# Substitutions in a nanobody against a C-deglycosylation enzyme

Target, the C-deglycosylation enzyme beta subunit from Spirosomataceae: MYEKYMIVPERAKKTEKGFEIGARLPYYRGVSLSMVEEIEVSLDGETLPQSDVAITVHGNTYNLEQRENETDDRWEMGEVATLSVAKAGDLSAGEHTIGLKINLRIGYMPFPSIRVFEKKVNF

Starting nanobody binder, numbered sequentially along its chain: QVQLVESGGGSVQAGGSLRLSCAASGNTSSIYRVGWFRQAPGKEREGVAALEIRGGKTYYADSVKGRFTVSLDNAKNTVYLQMNSLKPEDTALYYCAAVVIGGPVYSGPDGNFDYWGQGTQVTVSA

Backbone model:
């Protein structure tokens, strides 16, 4: 079975406001952005505010409030979105550990679909 | 590298109780979430209950709320499903399953559960 993982380290980079990482949809079929209940990012063990995380799909960037209300645009199966994280202070060059939790609300199931992953990335 | 073994199944009359156990072994520290599923003959497998290991958050299918309770014994690496007020409709093969930290994006359609037990039969007679 071909395996793919949620964090795509090759897309990790510093930005003026923090950093970006690549995230592959952790589900076997596409979801609307409003179905994404949580995007939780941690950096070197510190969990960052979810309101500081934006997702970009198809060239469109959505902050937390925009994502929660977006029923039309989708994160598709196998698609790598960009997660843009705002973080004050200097981000040192080199290796960091990124934690990512994606919680998806799946209407026909009694509980959400959740994937948690950690990966070392370089900035 | 996680193994799950269910036990506690059996036959009971309607209104009775059973407690299922899901004993985990192997890399149990990687387990983030344990779920209980069931499958009756001729039906699709359905989620019954789930527990997040950290924080103790629980979830239940509407059909079992108020009757079933999921709980954890960390010292024994065992998750329980207490089933009260059992009905004939609860007759099924019951499976436990685990989500691990670091699993692939696509482990299967049932919410990305990575490891599954063999199942334990519950039969509820009228």
């Amino acid at each position: 079975m071909y395996e793919k993982y949620m964090i795509v380290p090759e897309r990790a980079k510093k930005t003026e406001k923090g950093f970006e990482i690549g995230a592959r949809l952790p589900y076997y079929r596409g979801v609307s952005l409003s179905m994404v209940e949580e995007i939780e990012v941690s950096l070197d063990g510190e969990t960052l505010p979810q309101s500081d995380v934006a997702i970009t799909v198809h060239g469109n960037t959505y902050n937390l409030e925009q994502r929660e209300n977006e029923t039309d645009d989708r994160w598709e199966m196998g698609e790598v979105a960009t997660l843009s994280v705002a973080k004050a202070g200097d981000l040192s060059a080199g290796e960091h550990t990124i934690g990512l939790k994606i919680n998806l609300r799946i209407g026909y199931m009694p509980f959400p679909s959740i994937r948690v992953f950690e990966k070392k990335v370089n900035f | 590298q996680v193994q799950l073994v269910e036990s506690g199944g059996g036959s009971v009359q309607a209104g009775g109780s059973l407690r299922l156990s899901c004993a985990a072994s192997g890399n149990t520290s990687s387990i983030y979430r344990v779920g209980w599923f069931r499958q009756a003959p001729g039906k699709e497998r359905e989620g019954v209950a789930a527990l997040e290991i950290r924080g103790g958050k629980t979830y239940y299918a509407d059909s079992v709320k108020g009757r079933f309770t999921v709980s954890l014994d960390n010292a024994k690496n065992t998750v329980y499903l207490q089933m009260n007020s059992l009905k004939p409709e609860d007759t099924a093969l019951y499976y436990c399953a685990a989500v691990v930290i670091g699993g692939p994006v696509y482990s299967g359609p049932d919410g990305n559960f990575d490891y599954w037990g063999q199942g334990t039969q519950v039969t509820v007679s009228a």

Every structure and binding outcome here came from computational prediction, and none was measured.

## Variant 1

Y32→E with N112→Y was predicted to be severely damaging. In the binder's CDR1 loop, Y32 had hydrogen-bonded to target K101 and rested against I114 and V116. In CDR3, N112 had hydrogen-bonded to target R115 and the P26 backbone. The variant could not be placed reliably, so neither substitution could be singled out. The starting design remained the parent sequence, the best so far and the basis for the next variant.

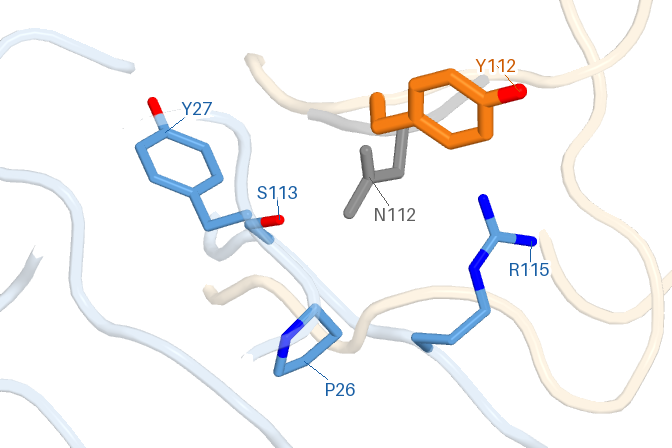
N112→Y overlaid on the parent pose, with the old side chain gray, the new one orange, and target P26, Y27, S113 and R115 blue. These views use one predicted model apiece and draw its polar contacts as dashes; only those that persist from model to model count as bonds in the text.

## Variant 2

Pairing V105→Y with N112→Y was predicted to be highly damaging. Binder V105, in CDR3, had shared a backbone hydrogen bond with target K4 and nestled among K4, Y5, M6, R24, L25 and P26. No dependable complex emerged, but tyrosine may have been too large for this enclosed site, for position 112, or for both.

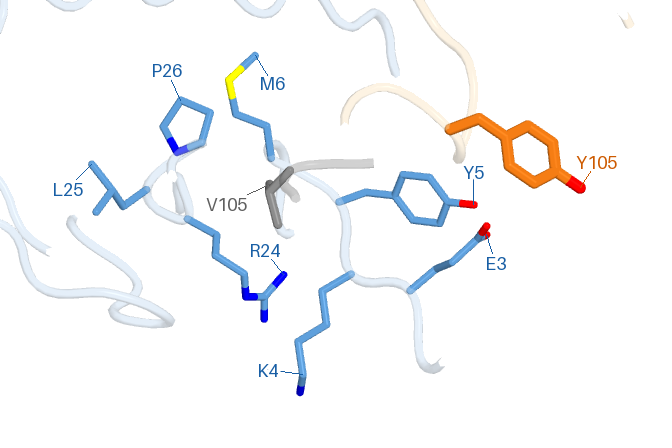
V105→Y overlaid on the parent pose, among target K4 to M6 and R24 to P26.

## Variant 3

The CDR3 substitutions P109→Y and D114→W were predicted to be strongly damaging. Binder P109 had leaned on target Y28, while D114 had formed a salt bridge with target R115. Tryptophan could not supply that negative charge, a plausible cost, although the variant's placement was uncertain.

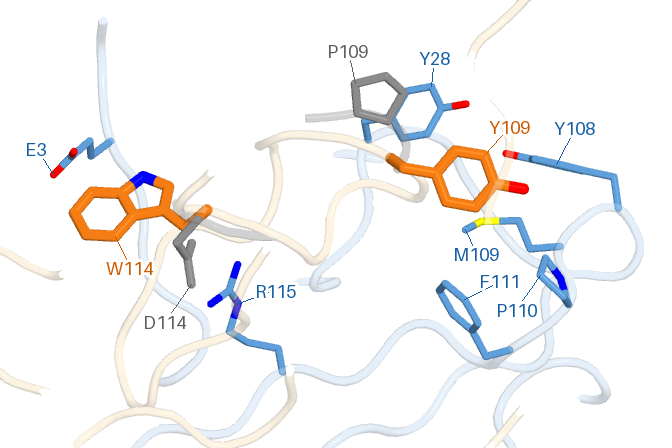
P109→Y and D114→W superimposed on the parent pose, with target Y28, M109 and R115.

## Variant 4

For Y106→V with D114→Y, the predicted effect was severely damaging. Valine shortened a CDR3 side chain that had lain against target Y28, and tyrosine removed the charge that had paired with target R115. Either loss could have mattered, and no reliable arrangement was found to distinguish them.

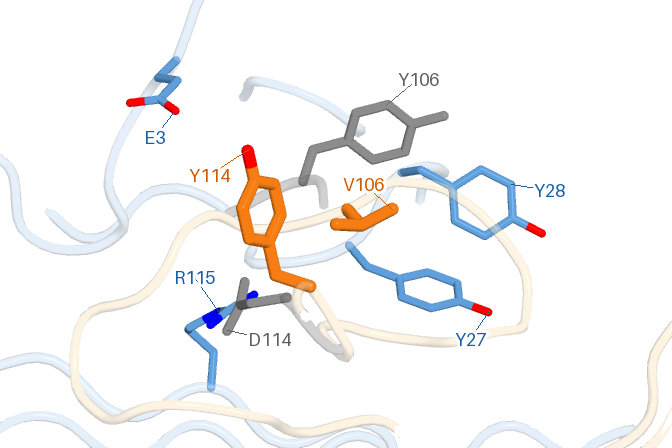
Y106→V and D114→Y overlaid on the parent pose, with target Y27, Y28 and R115.

## Variant 5

Together, Y32→L and A50→W were predicted to be highly damaging. Leucine lacked the hydroxyl that binder Y32 had offered target K101. In CDR2, the small A50 had already reached target F111, so tryptophan may have crowded that ring. The variant's own contacts could not be established.

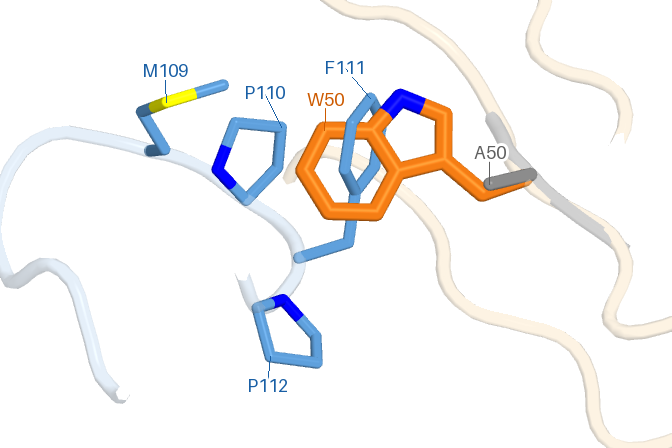
A50→W placed on the parent pose, beside target M109 to P112.

## Variant 6

P104→A combined with N112→V was predicted to be strongly damaging. Binder P104 had touched target Y5 and hydrogen-bonded through its backbone to R115. Alanine may have loosened CDR3, while valine lacked the amide suited to the target's P26 backbone. The modelled complex was too uncertain to confirm either idea.

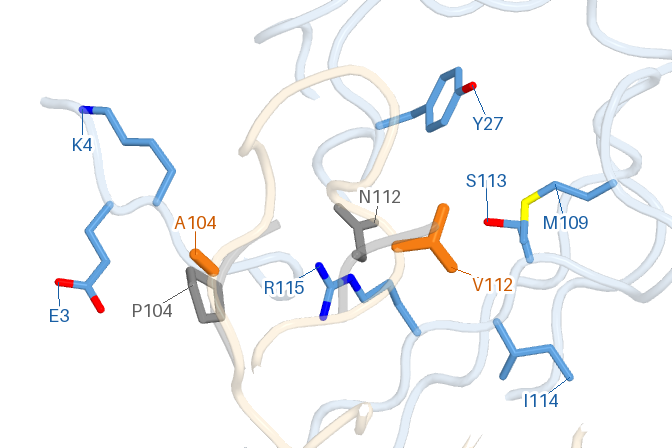
P104→A and N112→V, with target K4, Y27, S113 and R115.

## Variant 7

Introducing I101→E and G108→D was predicted to be severely damaging. Within CDR3, I101 had made nonpolar contact with target V116, and G108 had only grazed target Y28. No convincing binding mode was found. A charge beside valine, or the loss of glycine's flexibility, might have been responsible.

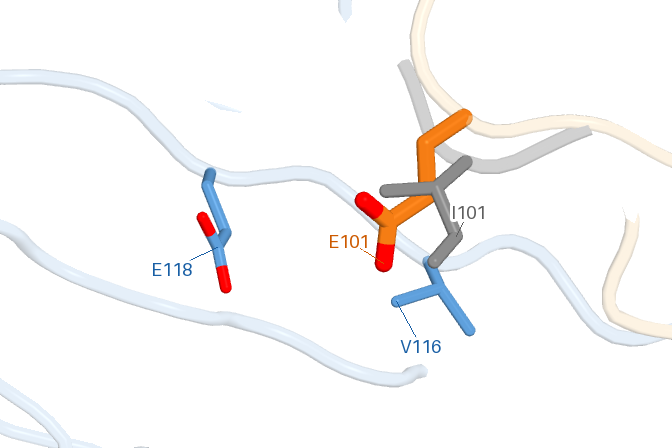
I101→E overlaid on the parent pose, with target V116 and E118.

## Variant 8

The pair A50→G and I101→Q was predicted to be highly damaging. Glycine removed the binder methyl group that had met target F111, and glutamine put a polar group where isoleucine had met target V116. Both plausibly reduced hydrophobic contact, though the variant's position remained unresolved.

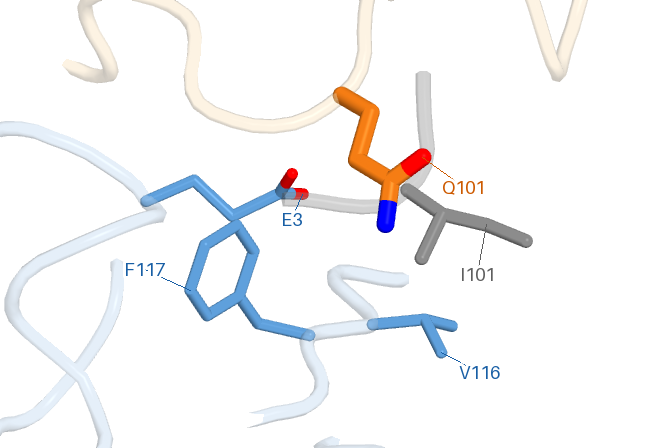
I101→Q, with target E3, V116 and F117.

## Variant 9

G102→V with G111→N was predicted to be strongly damaging. In CDR3, G102 had bonded backbone to backbone with target V116, whereas G111 had merely brushed target M109, S113 and I114. Branched valine may have disfavored the conformation needed for that bond, but there was no trustworthy structure to show it.

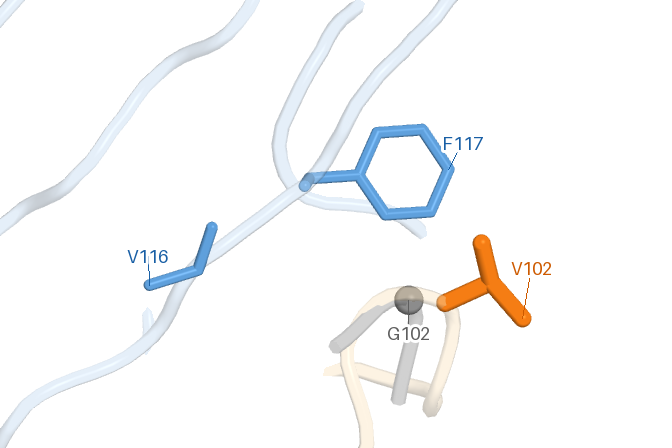
G102→V, with target V116 and F117.

## Variant 10

A50→M and I101→M were jointly predicted to be severely damaging. Binder M50 still met target F111, but M101 lay against target F117 instead of V116. Binder Y32 exchanged its hydrogen bond to target K101 for bonds to E3 and the V116 backbone.

Meanwhile, binder G102 and P104 lost their backbone hydrogen bonds to target V116 and R115, respectively. This suggested that CDR3 had slipped along the target strand, at a cost the new contacts did not repay.

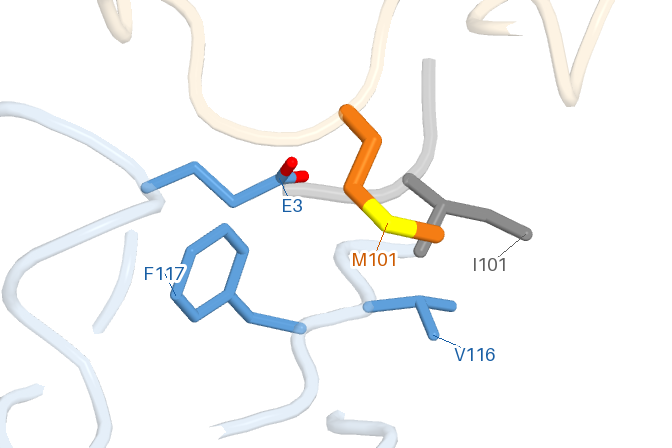
I101→M, with target E3, V116 and F117.

## Variant 11

With Y59→F and D110→F, the change was predicted to be highly damaging. Binder Y59, in CDR2, had covered target F111 and P112, while D110, in CDR3, had scarcely reached target M109. Both substitutions removed polar groups, but the old contacts did not explain the result, and the new ones were uncertain.

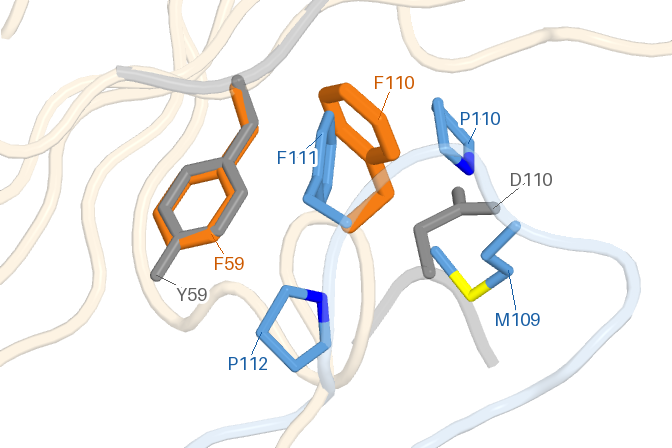
Y59→F and D110→F superimposed on the parent pose, beside target M109 to P112.

## Variant 12

Y106→M plus G111→S was predicted to be damaging. Binder M106 lay against target R115 instead of Y28, and S111 only skimmed R115. Binder V105 also lost contact with target M6, and N112 lost its hydrogen bond to the target's P26 backbone. The tyrosine ring may therefore have helped position neighboring parts of CDR3. The parent sequence was still the starting design.

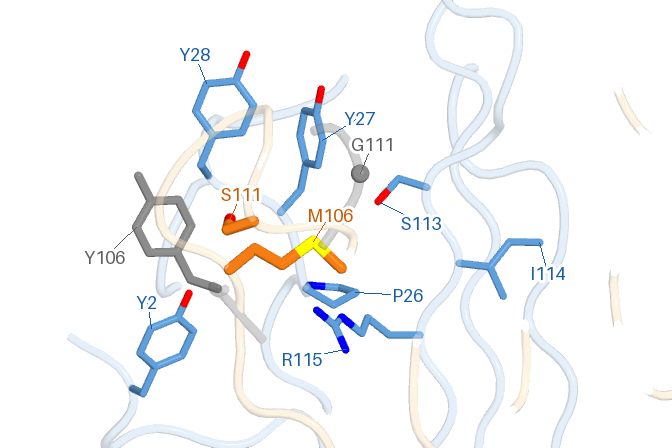
Y106→M and G111→S, with target P26, Y28, S113 and R115.

## Variant 13

S29→D with G111→Y was predicted to be advantageous. Where glycine had made only glancing contact, binder Y111 packed against the target loop at M109, P110 and F111. Binder N112 also gained a further hydrogen bond to target R115.

Position 29, in CDR1, had no persistent target contact before or after. Covering the hydrophobic loop was thus the likelier explanation, although the substitutions were not tested separately. Both entered the parent sequence.

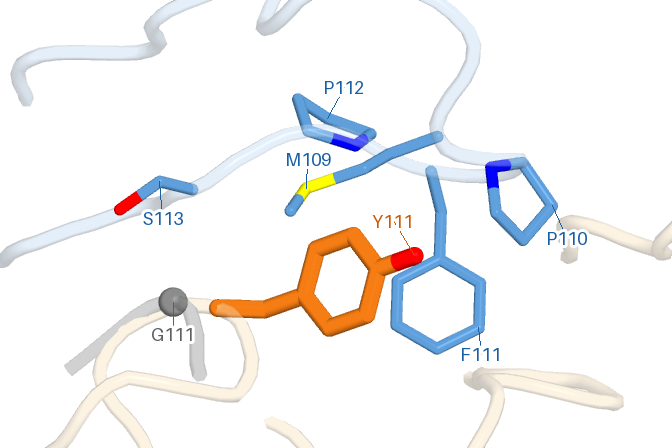
G111→Y, with target M109, P110 and F111.

## Variant 14

The combination of R33→Y and Y111→F was predicted to be advantageous. In CDR1, Y33 preserved arginine's hydrogen bond to the target's P112 backbone and its contact with I114, while also meeting target F111. Tyrosine plausibly suited this nonpolar patch because it could donate a hydrogen bond without bringing a charge.

The binder's F111 settled against target Y108 and M109, leaving target P110 and F111, and binder E52 gained contact with target I114. Both substitutions were carried forward, their separate contributions unknown.

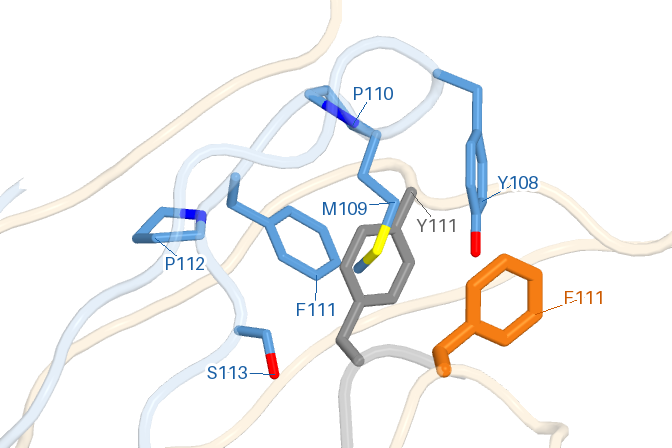
Binder Y111→F, with target Y108 to S113.

## Variant 15

Y33→H alongside Y106→T was predicted to be strongly damaging. Binder H33 lost the hydrogen bond to the target's P112 backbone and only grazed F111 and P112. Likewise, T106 hardly reached target Y27 and Y28, and binder V105 stopped packing against target K4. Both replacements seemed too short to span the gaps that tyrosine had filled, and neither was kept.

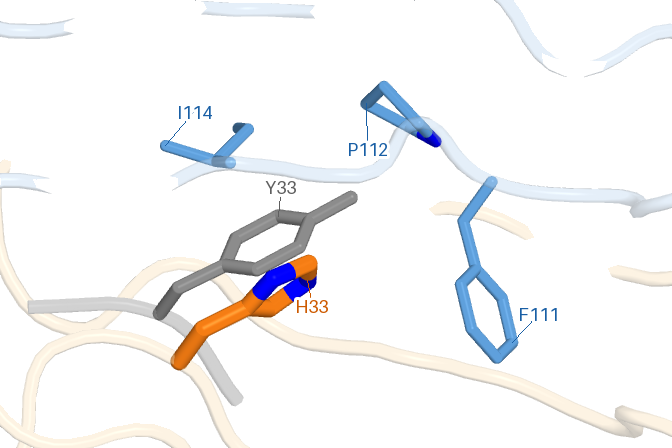
Y33→H, with target F111, P112 and I114.

## Variant 16

Making Y32→I and F111→G together was predicted to be advantageous. Binder I32 kept contact with target V116 but not I114. The restored G111 gave up packing against target Y108 and M109, only brushing M109 and S113. Elsewhere, binder Y33 gained packing against target P112, and framework residue F37 reached target M109. Binder E52 came near target E38, a potentially repulsive pairing.

Smaller side chains may have let their neighbors settle closer, but the contacts did not clearly explain the gain. This variant became the parent sequence.

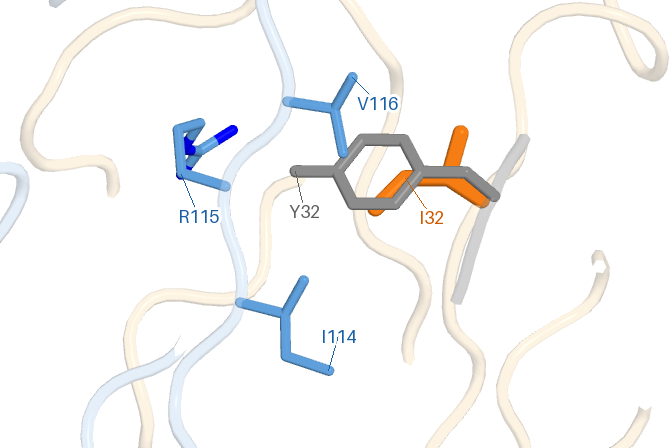
Y32→I, with target I114, R115 and V116.

## Variant 17

Y59→L with Y106→Q was predicted to be severely damaging. Binder L59 still met target F111 and P112, but Q106 made only faint contact around target Y28. Binder P109 gained contact with that ring, and N112 traded a hydrogen bond to target R115 for one to S113. Binder F37 and V105 lost contact with target M109 and M6, respectively. Removing the aromatic rings apparently disturbed the wider interface, and the parent sequence was retained.

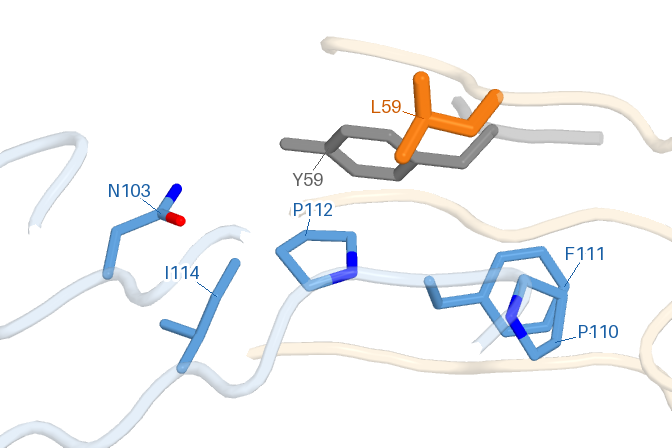
Y59→L, with target P110, F111 and P112.

## Variant 18

The substitutions Y59→M and G103→F were predicted to be highly damaging. Binder M59 maintained contact with target F111 and P112, while F103, in CDR3, only skimmed target R115 and F117, much as glycine had. Binder P104 and N112 lost hydrogen bonds to target R115, and F37 parted from target M109. Phenylalanine may have distorted the loop, or methionine may have replaced the ring poorly. Neither was kept.

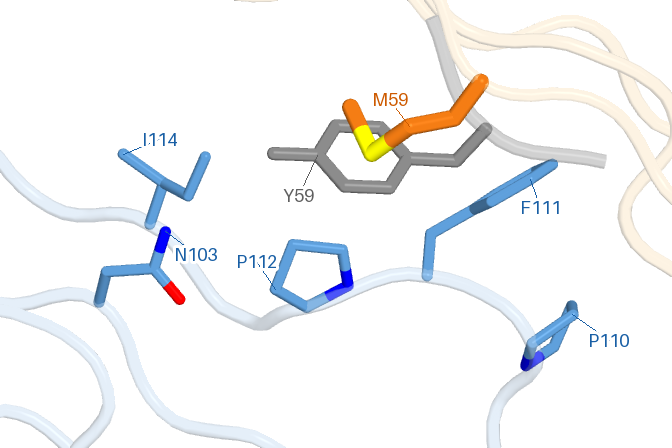
Y59→M, with target P110, F111 and P112.

## The resulting design and the target's preferences

The best design overall was variant 16: QVQLVESGGGSVQAGGSLRLSCAASGNTDSIIYVGWFRQAPGKEREGVAALEIRGGKTYYADSVKGRFTVSLDNAKNTVYLQMNSLKPEDTALYYCAAVVIGGPVYSGPDGNFDYWGQGTQVTVSA

It differed from the start by S29→D, Y32→I and R33→Y, with position 111 back at glycine. Together these substitutions were predicted to be strongly advantageous, and the interface was modelled with confidence.

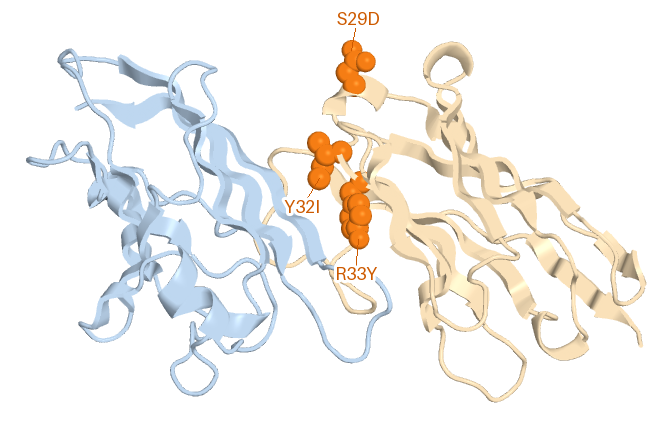
The final complex, with the target pale blue, the binder pale orange, and side chains that differ from the start as orange spheres.

The predictions favored keeping the original CDR3. Binder G102, P104 and V105 supplied backbone hydrogen bonds to target V116, R115 and K4, respectively. Branched nonpolar side chains suited binder positions 101 and 105, and aromatic Y106 suited target Y28. The amide of binder N112 and the negative charge of D114 complemented target R115, with N112 also bonding to the P26 backbone.

Around target M109 to P112, the favored binder surface was largely nonpolar: aromatic F37, Y59 and F113, small A50 and A61, and a tyrosine at 33 that could both pack and hydrogen-bond. Binder I32 met target V116, and E52 formed a salt bridge with target K101. Binder position 111 accommodated glycine or an aromatic ring, depending on the accompanying substitutions.

The predictions disfavored variants that replaced binder Y59 or Y106, resized A50, removed the polar groups at 112 or 114, or altered positions 101 to 105. Because substitutions always came in pairs, these preferences for individual positions remained inferences.